# Reshaping a nanobody against an archaeal chorismate mutase

Our target, chorismate mutase I from Archaea: MTAIDEVRSKIEKLDQDIISLIAERTDLAEEVLESKKEEHRSINDDTQNQVVLDRAANIATEKNLDSGAVKEIYEILIRMSIERQHELSGEGNLP

Our starting binder, a nanobody: QVQLQESGGGLVQAGGSLRLSCAASGRDFSDYAAAWFRQTPGKEREFVAAISRRGKVALYADSVKGRLTISRGNAKNTVSLQMNVLKPDDTAVYYCAAFRYRRGTHTHYWGQGTQVTVSS

Folding the sequences together gives this model.
């Protein structure tokens, strides 16, 4: 019916926004790499990764979401960021 | 698949300048980070400069920082290396490269190289 089509349309719009934000977040990983090079820090920063995961879990709880599920999403987002940094740094890109 | 062709190499006196260009053919060059490497006889390839997919971030080897500038024009599928204040130590074959790392998979392409010779 028309009501379910309206809800599905809203979801499609939200999906576009979510994907756009993921793209923007992943592109910012390149700027993080530039800072890490200046500070001589490793690409994979387990301490900072845990800060991000804890923050995501807290926000999920405030929004009445399954915090475990949101944490899994952010583990993937962190992996995407780290991969983008490896790509730009050239680590593993040599023959 | 991406094919890369370097140009702009040659002989130049110390203190001079050269501009290297790399033309990419094939689809989706804007999905790749790009880089320049160089190699002298008897040594491993040396990283020179890299530029992000969208060109917002550039990284340089310490030995070239301030003298060499990487840039890219995604509309023209090109990557360039402006080389200023050249030194004899910059003499090498310069290679253009395109890289993508995604889901544990490395994809990379290399050009054939262009010779740069800096005389004292």
């Amino acid at each position: 019916m028309t009501a379910i089509d309206e809800v599905r349309s809203k979801i499609e719009k939200l999906d576009q926004d979510i994907i756009s934000l993921i793209a923007e977040r992943t592109d910012l990983a390149e700027e993080v790499l530039e800072s890490k090079k200046e500070e001589h820090r490793s690409i994979n920063d387990d301490t900072q990764n845990q800060v991000v995961l804890d923050r995501a879990a807290n926000i999920a709880t405030e929004k009445n979401l399954d915090s475990g599920a949101v944490k899994e999403i952010y583990e993937i987002l962190i992996r995407m960021s780290i991969e983008r940094q490896h790509e730009l740094s050239g680590e593993g890109n040599l023959p | 698949q991406v094919q890369l062709q370097e140009s702009g190499g040659g002989l130049v006196q110390a203190g001079g300048s050269l501009r290297l260009s790399c033309a990419a053919s094939g689809r989706d060059f804007s999905d790749y980070a790009a880089a320049w490497f160089r190699q002298t006889p008897g040594k491993e390839r040396e990283f020179v400069a890299a530029i992000s997919r969208r060109g917002k971030v550039a990284l340089y080897a310490d030995s070239v920082k301030g003298r060499l500038t990487i840039s890219r024009g995604n509309a023209k599928n090109t990557v360039s290396l402006q080389m200023n204040v050249l030194k004899p130590d910059d003499t090498a074959v310069y290679y253009c490269a395109a890289f993508r790392y995604r889901r544990g998979t490395h994809t990379h392409y290399w050009g054939q190289g262009t010779q740069v010779t800096v005389s004292s």

The site is a largely acidic surface on the target's helices, running from Asp27 to Glu34 and from Glu83 to Leu88, together with the loop at the end of the chain. The nanobody's CDR2 meets it with Arg53, Arg54 and Lys56, which form salt bridges to the target's Glu87, Asp27 and Glu31. Its Val57 and Leu59 rest on the target's Leu88, while CDR3 reaches from Glu83 to the loop.

All structures and binding outcomes here are model predictions, not measurements. Numbering is sequential along each chain, with no antibody scheme. Every replacement is in the nanobody, and each candidate is compared with the baseline, the best design so far.

## A33T + R100D

A33T + R100D is predicted to bind more weakly, so we keep the starting design. No reliable pose emerges. In the baseline, Ala33 of CDR1 lies against the target's Glu87, and Arg100 of CDR3 grazes it. Threonine may crowd that glutamate, or aspartate may repel it.

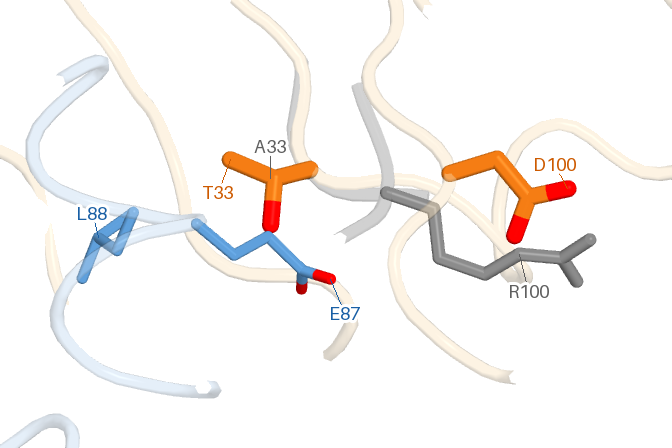
A33T + R100D overlaid on the baseline pose near Glu87 and Leu88, with old side chains gray, new ones orange and target residues blue. The close-ups each come from a single predicted structure, whose polar contacts are dashed; the text follows the consensus of the predictions, so the two can differ.

## L59W + Y101H

L59W + Y101H ranks lower, and its placement is uncertain. Leu59 normally touches the target's Lys37 and Leu88, where tryptophan may be too bulky. Tyr101 lies across the target's Glu83, His86 and Glu87, with a backbone hydrogen bond to Glu87, and histidine's smaller ring might cover less of that surface.

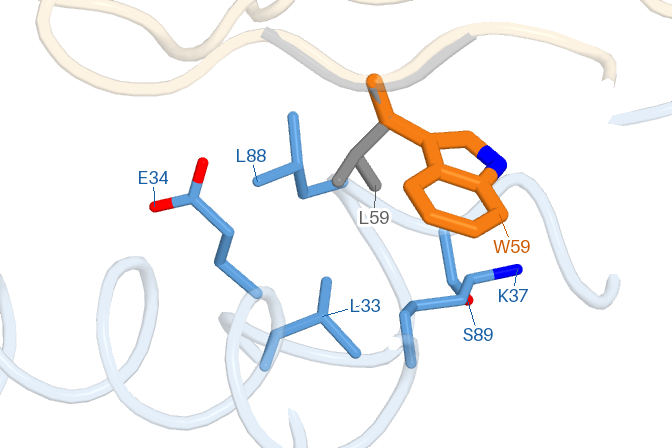
L59W overlaid on the baseline pose near the target's Lys37 and Leu88.

## R53K + Y101I

R53K + Y101I is predicted to diminish binding. Again we get no dependable pose. Arg53 bridges to the target's Glu87 and rests against Arg84 despite their like charges. Lysine keeps the charge but lacks arginine's flat guanidinium group, and isoleucine gives up Tyr101's ring. Either loss could matter.

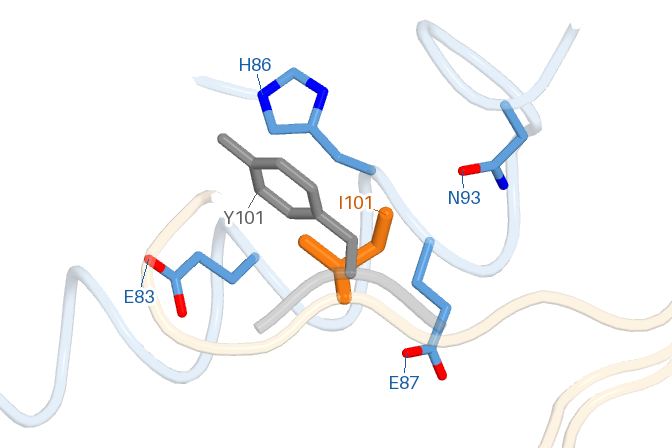
Y101I overlaid on the baseline pose near the target's Glu83, His86 and Glu87.

## K56R + L59D

With K56R + L59D, the design ranks lower and has no settled pose. Arginine could in principle keep Lys56's salt bridge to the target's Glu31. Aspartate is the more drastic change, putting a charge where Leu59 meets the target's hydrophobic Leu88, though we cannot separate the effects.

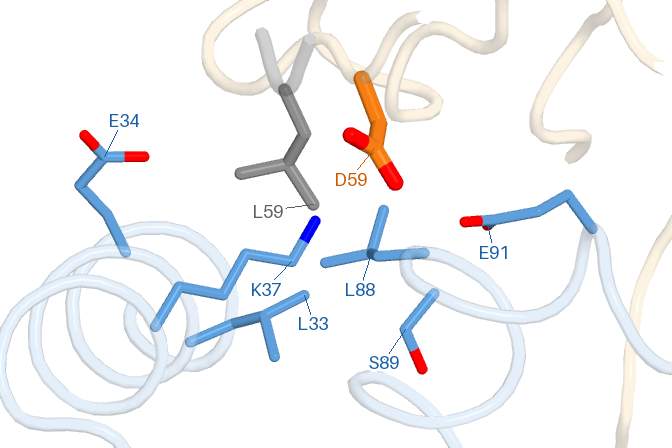
L59D with the target's Glu34, Lys37 and Leu88.

## S52M + R53L

S52M + R53L is expected to bind more weakly, and the model cannot place it with confidence. Ser52 sits against the target's Glu30 and Leu88, donating a hydrogen bond to Glu30. Methionine's side chain cannot supply that bond, nor can leucine reproduce Arg53's salt bridge to Glu87.

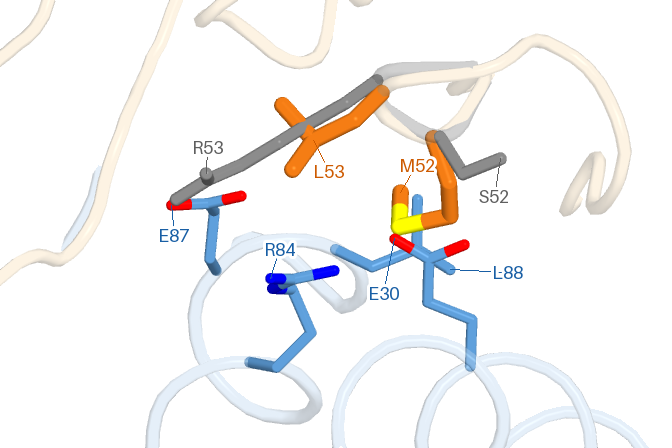
S52M + R53L overlaid on the baseline pose near the target's Glu30, Arg84, Glu87 and Leu88.

## F99D + H108T

F99D + H108T is predicted to boost binding and becomes the baseline. Both positions are in CDR3. Phe99 rests on the target's Asn93, whereas aspartate only brushes Asn93 and Glu87. Meanwhile, threonine turns His108's glancing contact with Asn93 into close packing and a hydrogen bond. That polar match plausibly helps, although the replacements arrive together.

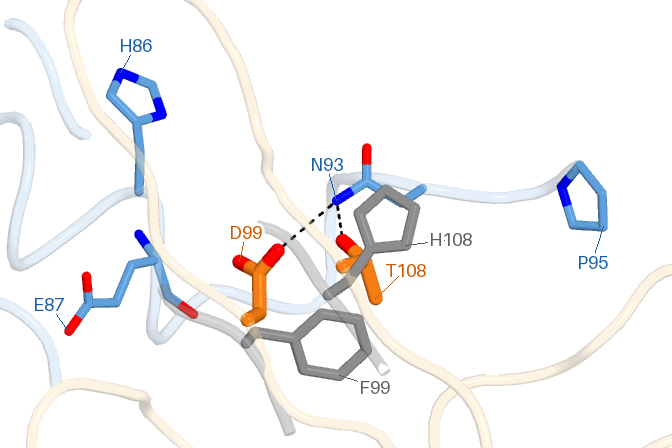
F99D + H108T with the target's Glu87 and Asn93.

## D99L + R103K

D99L + R103K ranks higher, and we carry both forward. Leucine makes the same faint contacts as Asp99 but removes a negative charge near the target's Glu87. In CDR3, Lys103 keeps Arg103's backbone hydrogen bond to the target's Glu83 without the close approach to positively charged Arg79. Less repulsion may explain the gain, even as the binder's Ser52 loses its bond to Glu30.

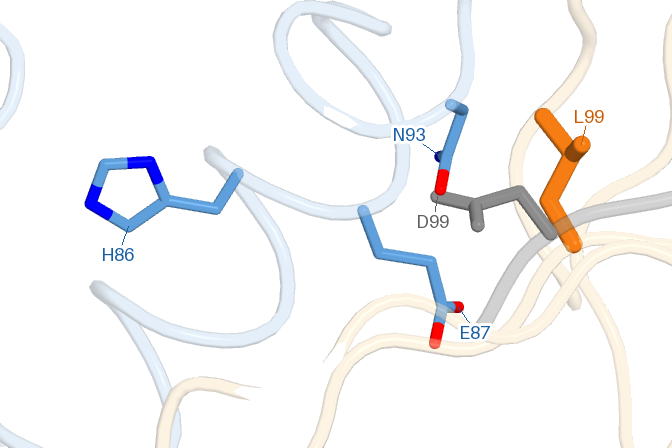
D99L with the target's His86, Glu87 and Asn93.

## R54M + A58R

R54M + A58R is predicted to bind more weakly, leaving the baseline unchanged. Methionine lies against the target's Asp27 and Glu30, with a backbone hydrogen bond to Glu30, but forfeits Arg54's salt bridge to Asp27. Ala58 grazes the target's Glu34, and arginine there finds no steady partner. The pose shifts, and the lost charge pair may contribute.

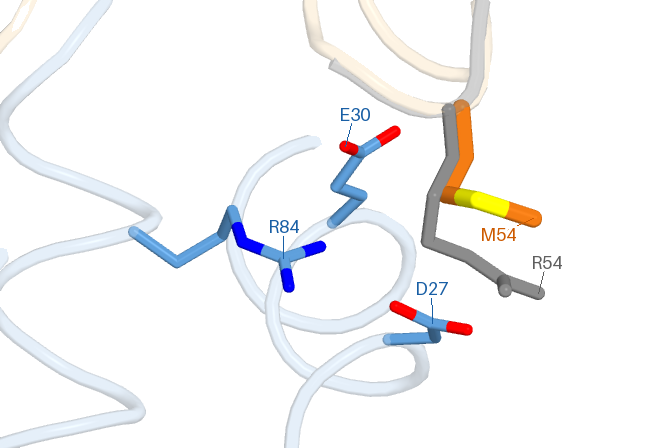
R54M with the target's Asp27 and Glu30, the old binder overlaid on the new pose.

## L59D + R100Q

L59D + R100Q ranks lower. Asp59 gains a salt bridge to the target's Lys37 but gives up leucine's packing on Leu88, while Gln100, like arginine, only skims Glu87. The binder shifts and its Arg54 loses the bridge to Asp27. So a new salt bridge does not guarantee a better design.

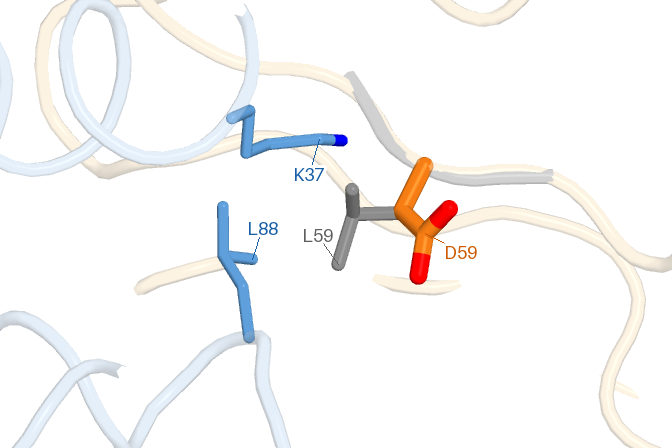
L59D with the target's Lys37 and Leu88, the old binder overlaid on the new pose.

## Y32L

Y32L is predicted to diminish binding sharply. Tyr32, in CDR1, has only a marginal contact with the target's Glu87, and leucine has no lasting one. That hardly explains so large an effect. However, the binder's Tyr101 also loses its backbone bond to Glu87, so Tyr32 may help position CDR3.

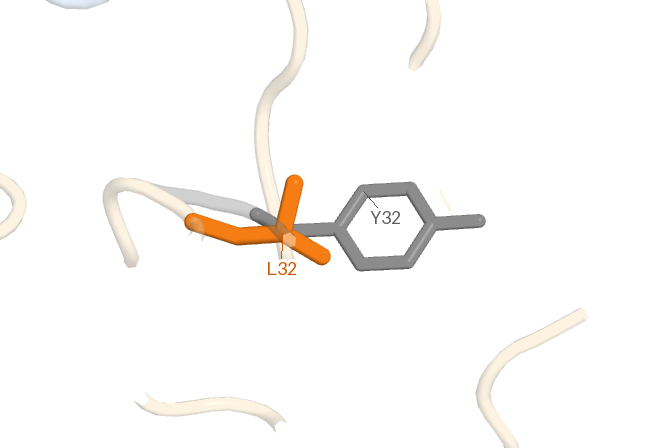
Y32L, with no target residue close enough to be drawn.

## A50S + R54S

For A50S + R54S, the prediction is weaker binding. In CDR2, Ser50 turns alanine's light touch on the target's Leu88 into a hydrogen bond to its backbone. Ser54 bonds to the target's Glu30 but abandons the salt bridge to Asp27. These neutral bonds apparently fail to make up for the charge pair.

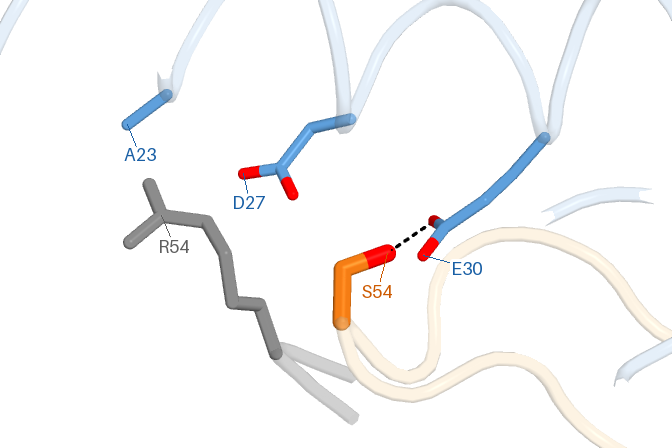
R54S with the target's Asp27 and Glu30.

## S52G + H106L

S52G + H106L ranks far lower, with no trustworthy pose. Glycine removes the side chain that rests on the target's Leu88 and may loosen CDR2. In CDR3, His106 lies against the target's His86 and Gly92 and bonds to the Gly92 backbone, which leucine's side chain cannot do.

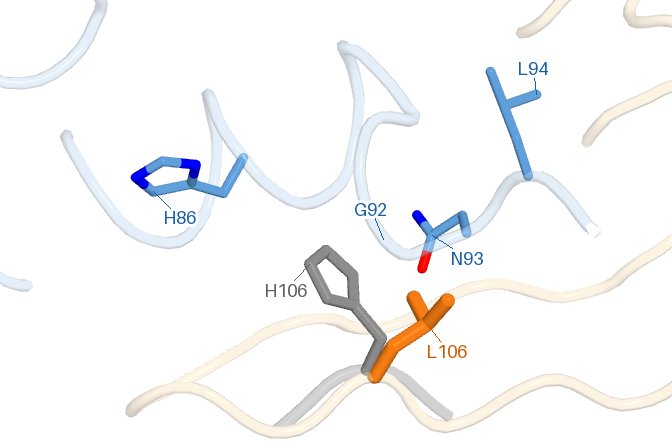
H106L overlaid on the baseline pose near the target's His86 and Gly92.

## R53I

R53I is predicted to bind much more weakly. The model finds no convincing pose, and this time we can assign the effect to position 53. Short, branched and uncharged, isoleucine cannot bridge to the target's Glu87. That pairing and the packing on Arg84 seem to outweigh any repulsion between the arginines.

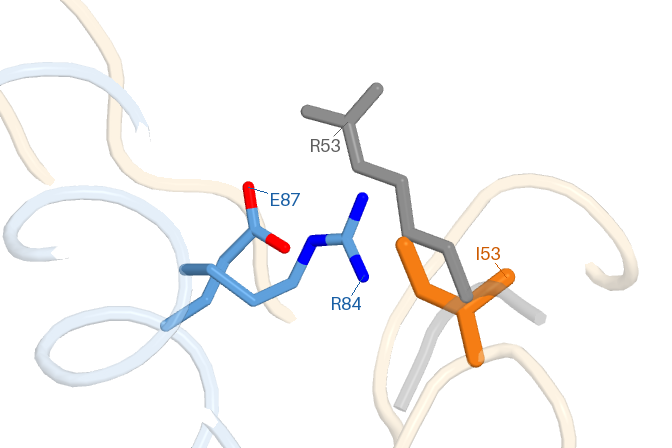
R53I with the target's Arg84 and Glu87.

## Y32K + T108Y

Y32K + T108Y ranks lower. Lysine loses Tyr32's faint contact with the target's Glu87, despite its complementary charge. Thr108 has no steady contact in the current baseline, and tyrosine merely grazes the target's Gly92. The pose shifts, possibly because the ring at position 32 is gone, but the contacts leave the cause open.

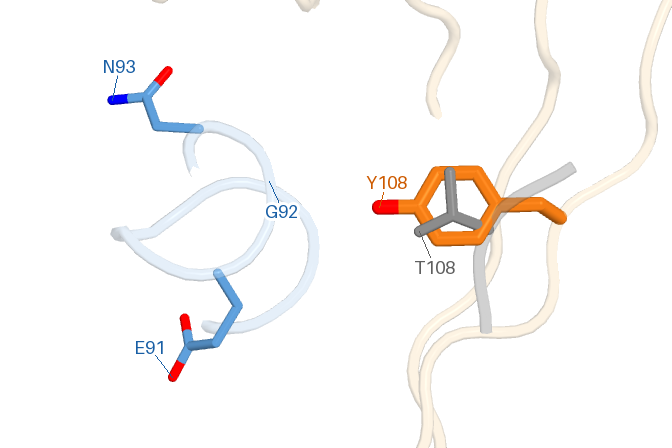
T108Y with the target's Glu91, Gly92 and Asn93.

## L59G

L59G is expected to diminish binding substantially. Leucine's packing on the target's Leu88 dwindles to a trace, and the binder's Ala33 and Lys56 lose their contacts with Glu87 and Asp27. This lone replacement suggests that Leu59 is a hydrophobic anchor, consistent with the lower rankings of candidates carrying aspartate or oversized tryptophan here.

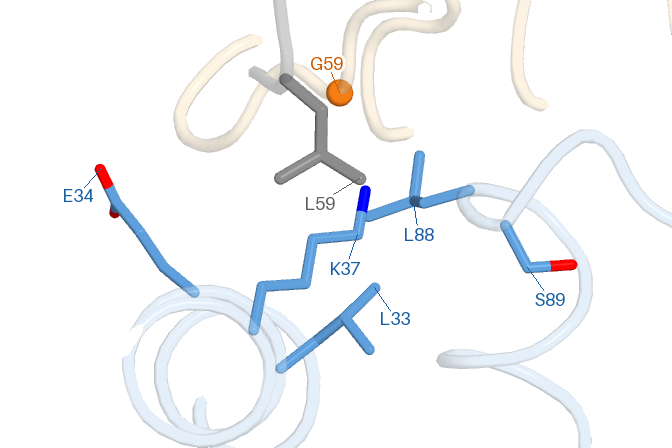
L59G with the target's Lys37 and Leu88.

## V57K + Y101L

V57K + Y101L ranks far lower and yields no reliable pose. Val57 nestles among the target's Glu30, Glu31 and Leu88. Those acids might seem to invite lysine, but its long, charged side chain may fit poorly there. Leucine also removes Tyr101's ring from Glu83, His86 and Glu87, so either could be responsible.

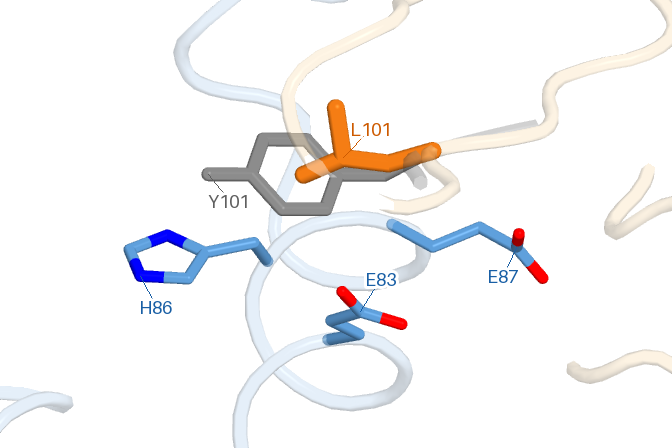
Y101L overlaid on the baseline pose near the target's Glu83, His86 and Glu87.

## L99H + H106N

L99H + H106N is predicted to bind more weakly. His99 makes fuller contact than leucine, settling against the target's Glu87 and Gly90. Yet Asn106 only brushes Glu91, losing histidine's packing on His86 and Gly92 and its bond to the Gly92 backbone. The loss at position 106 may outweigh the added packing.

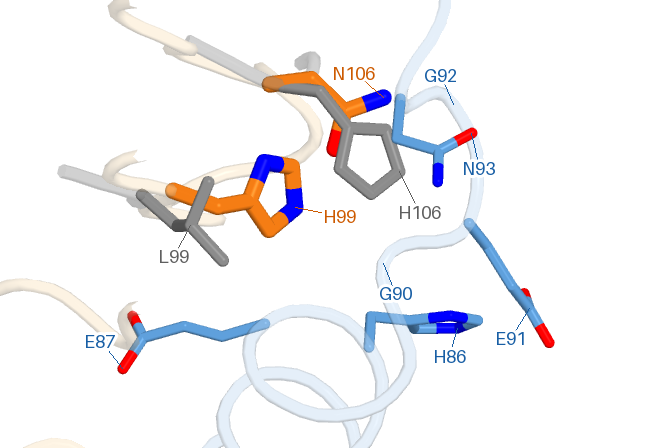
L99H + H106N with the target's His86, Glu87, Gly90 and Gly92.

## S52N

S52N is predicted to bind more tightly and becomes the baseline. Where serine now rests only on the target's Leu88, asparagine keeps that contact, packs against Glu30 and hydrogen-bonds to both Asp27 and Glu30. The binder's Val57 also reaches Asp27. Several lower-ranked candidates restore serine's bond to Glu30, so the advantage plausibly lies in the longer amide spanning both acids.

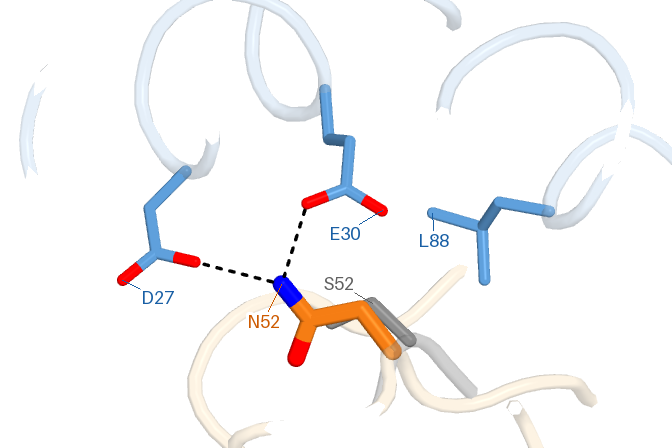
S52N with the target's Asp27, Glu30 and Leu88.

## The resulting design

The best design overall carries S52N + F99L + R103K + H108T: QVQLQESGGGLVQAGGSLRLSCAASGRDFSDYAAAWFRQTPGKEREFVAAINRRGKVALYADSVKGRLTISRGNAKNTVSLQMNVLKPDDTAVYYCAALRYRKGTHTTYWGQGTQVTVSS

It ranks far higher than the start, and its predicted interface is moderately confident. In this model, Thr108 again bonds to the target's Asn93, and His106 bonds to the backbone of Glu91.

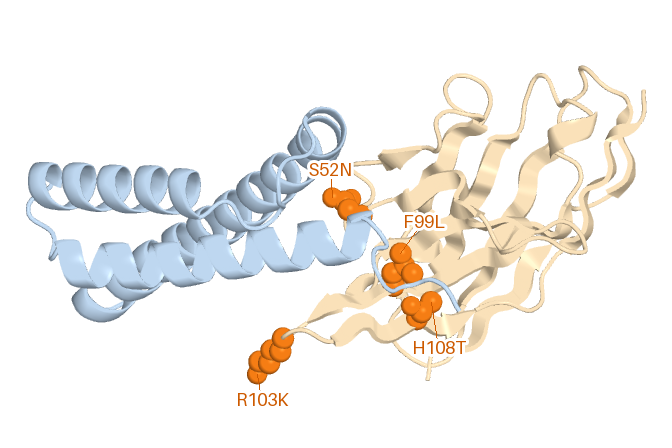
The final complex, with the target pale blue, the binder pale orange and side chains that differ from the start as orange spheres.

## What this target wants

The predictions favor a CDR2 that answers the target's acids precisely: asparagine at 52 bonding to Asp27 and Glu30, arginine at 53 pairing with Glu87, and arginine at 54 pairing with Asp27. Beside them, they favor hydrophobic side chains of modest size, Val57 and Leu59, on the target's Leu88. Tyr32 appears worth keeping, although it scarcely meets the target.

In CDR3, they favor Tyr101 across the target's Glu83, His86 and Glu87, His106 and Thr108 bonding to the terminal loop, and Leu99 with Lys103. This evidence, like that for positions 54 and 57, comes from paired replacements and is less certain.

The predictions discourage stripping the charge from 53 or 54, shrinking or charging 59, and removing the rings at 32, 101 or 106. Above all, they favor new contacts that leave these existing anchors in place.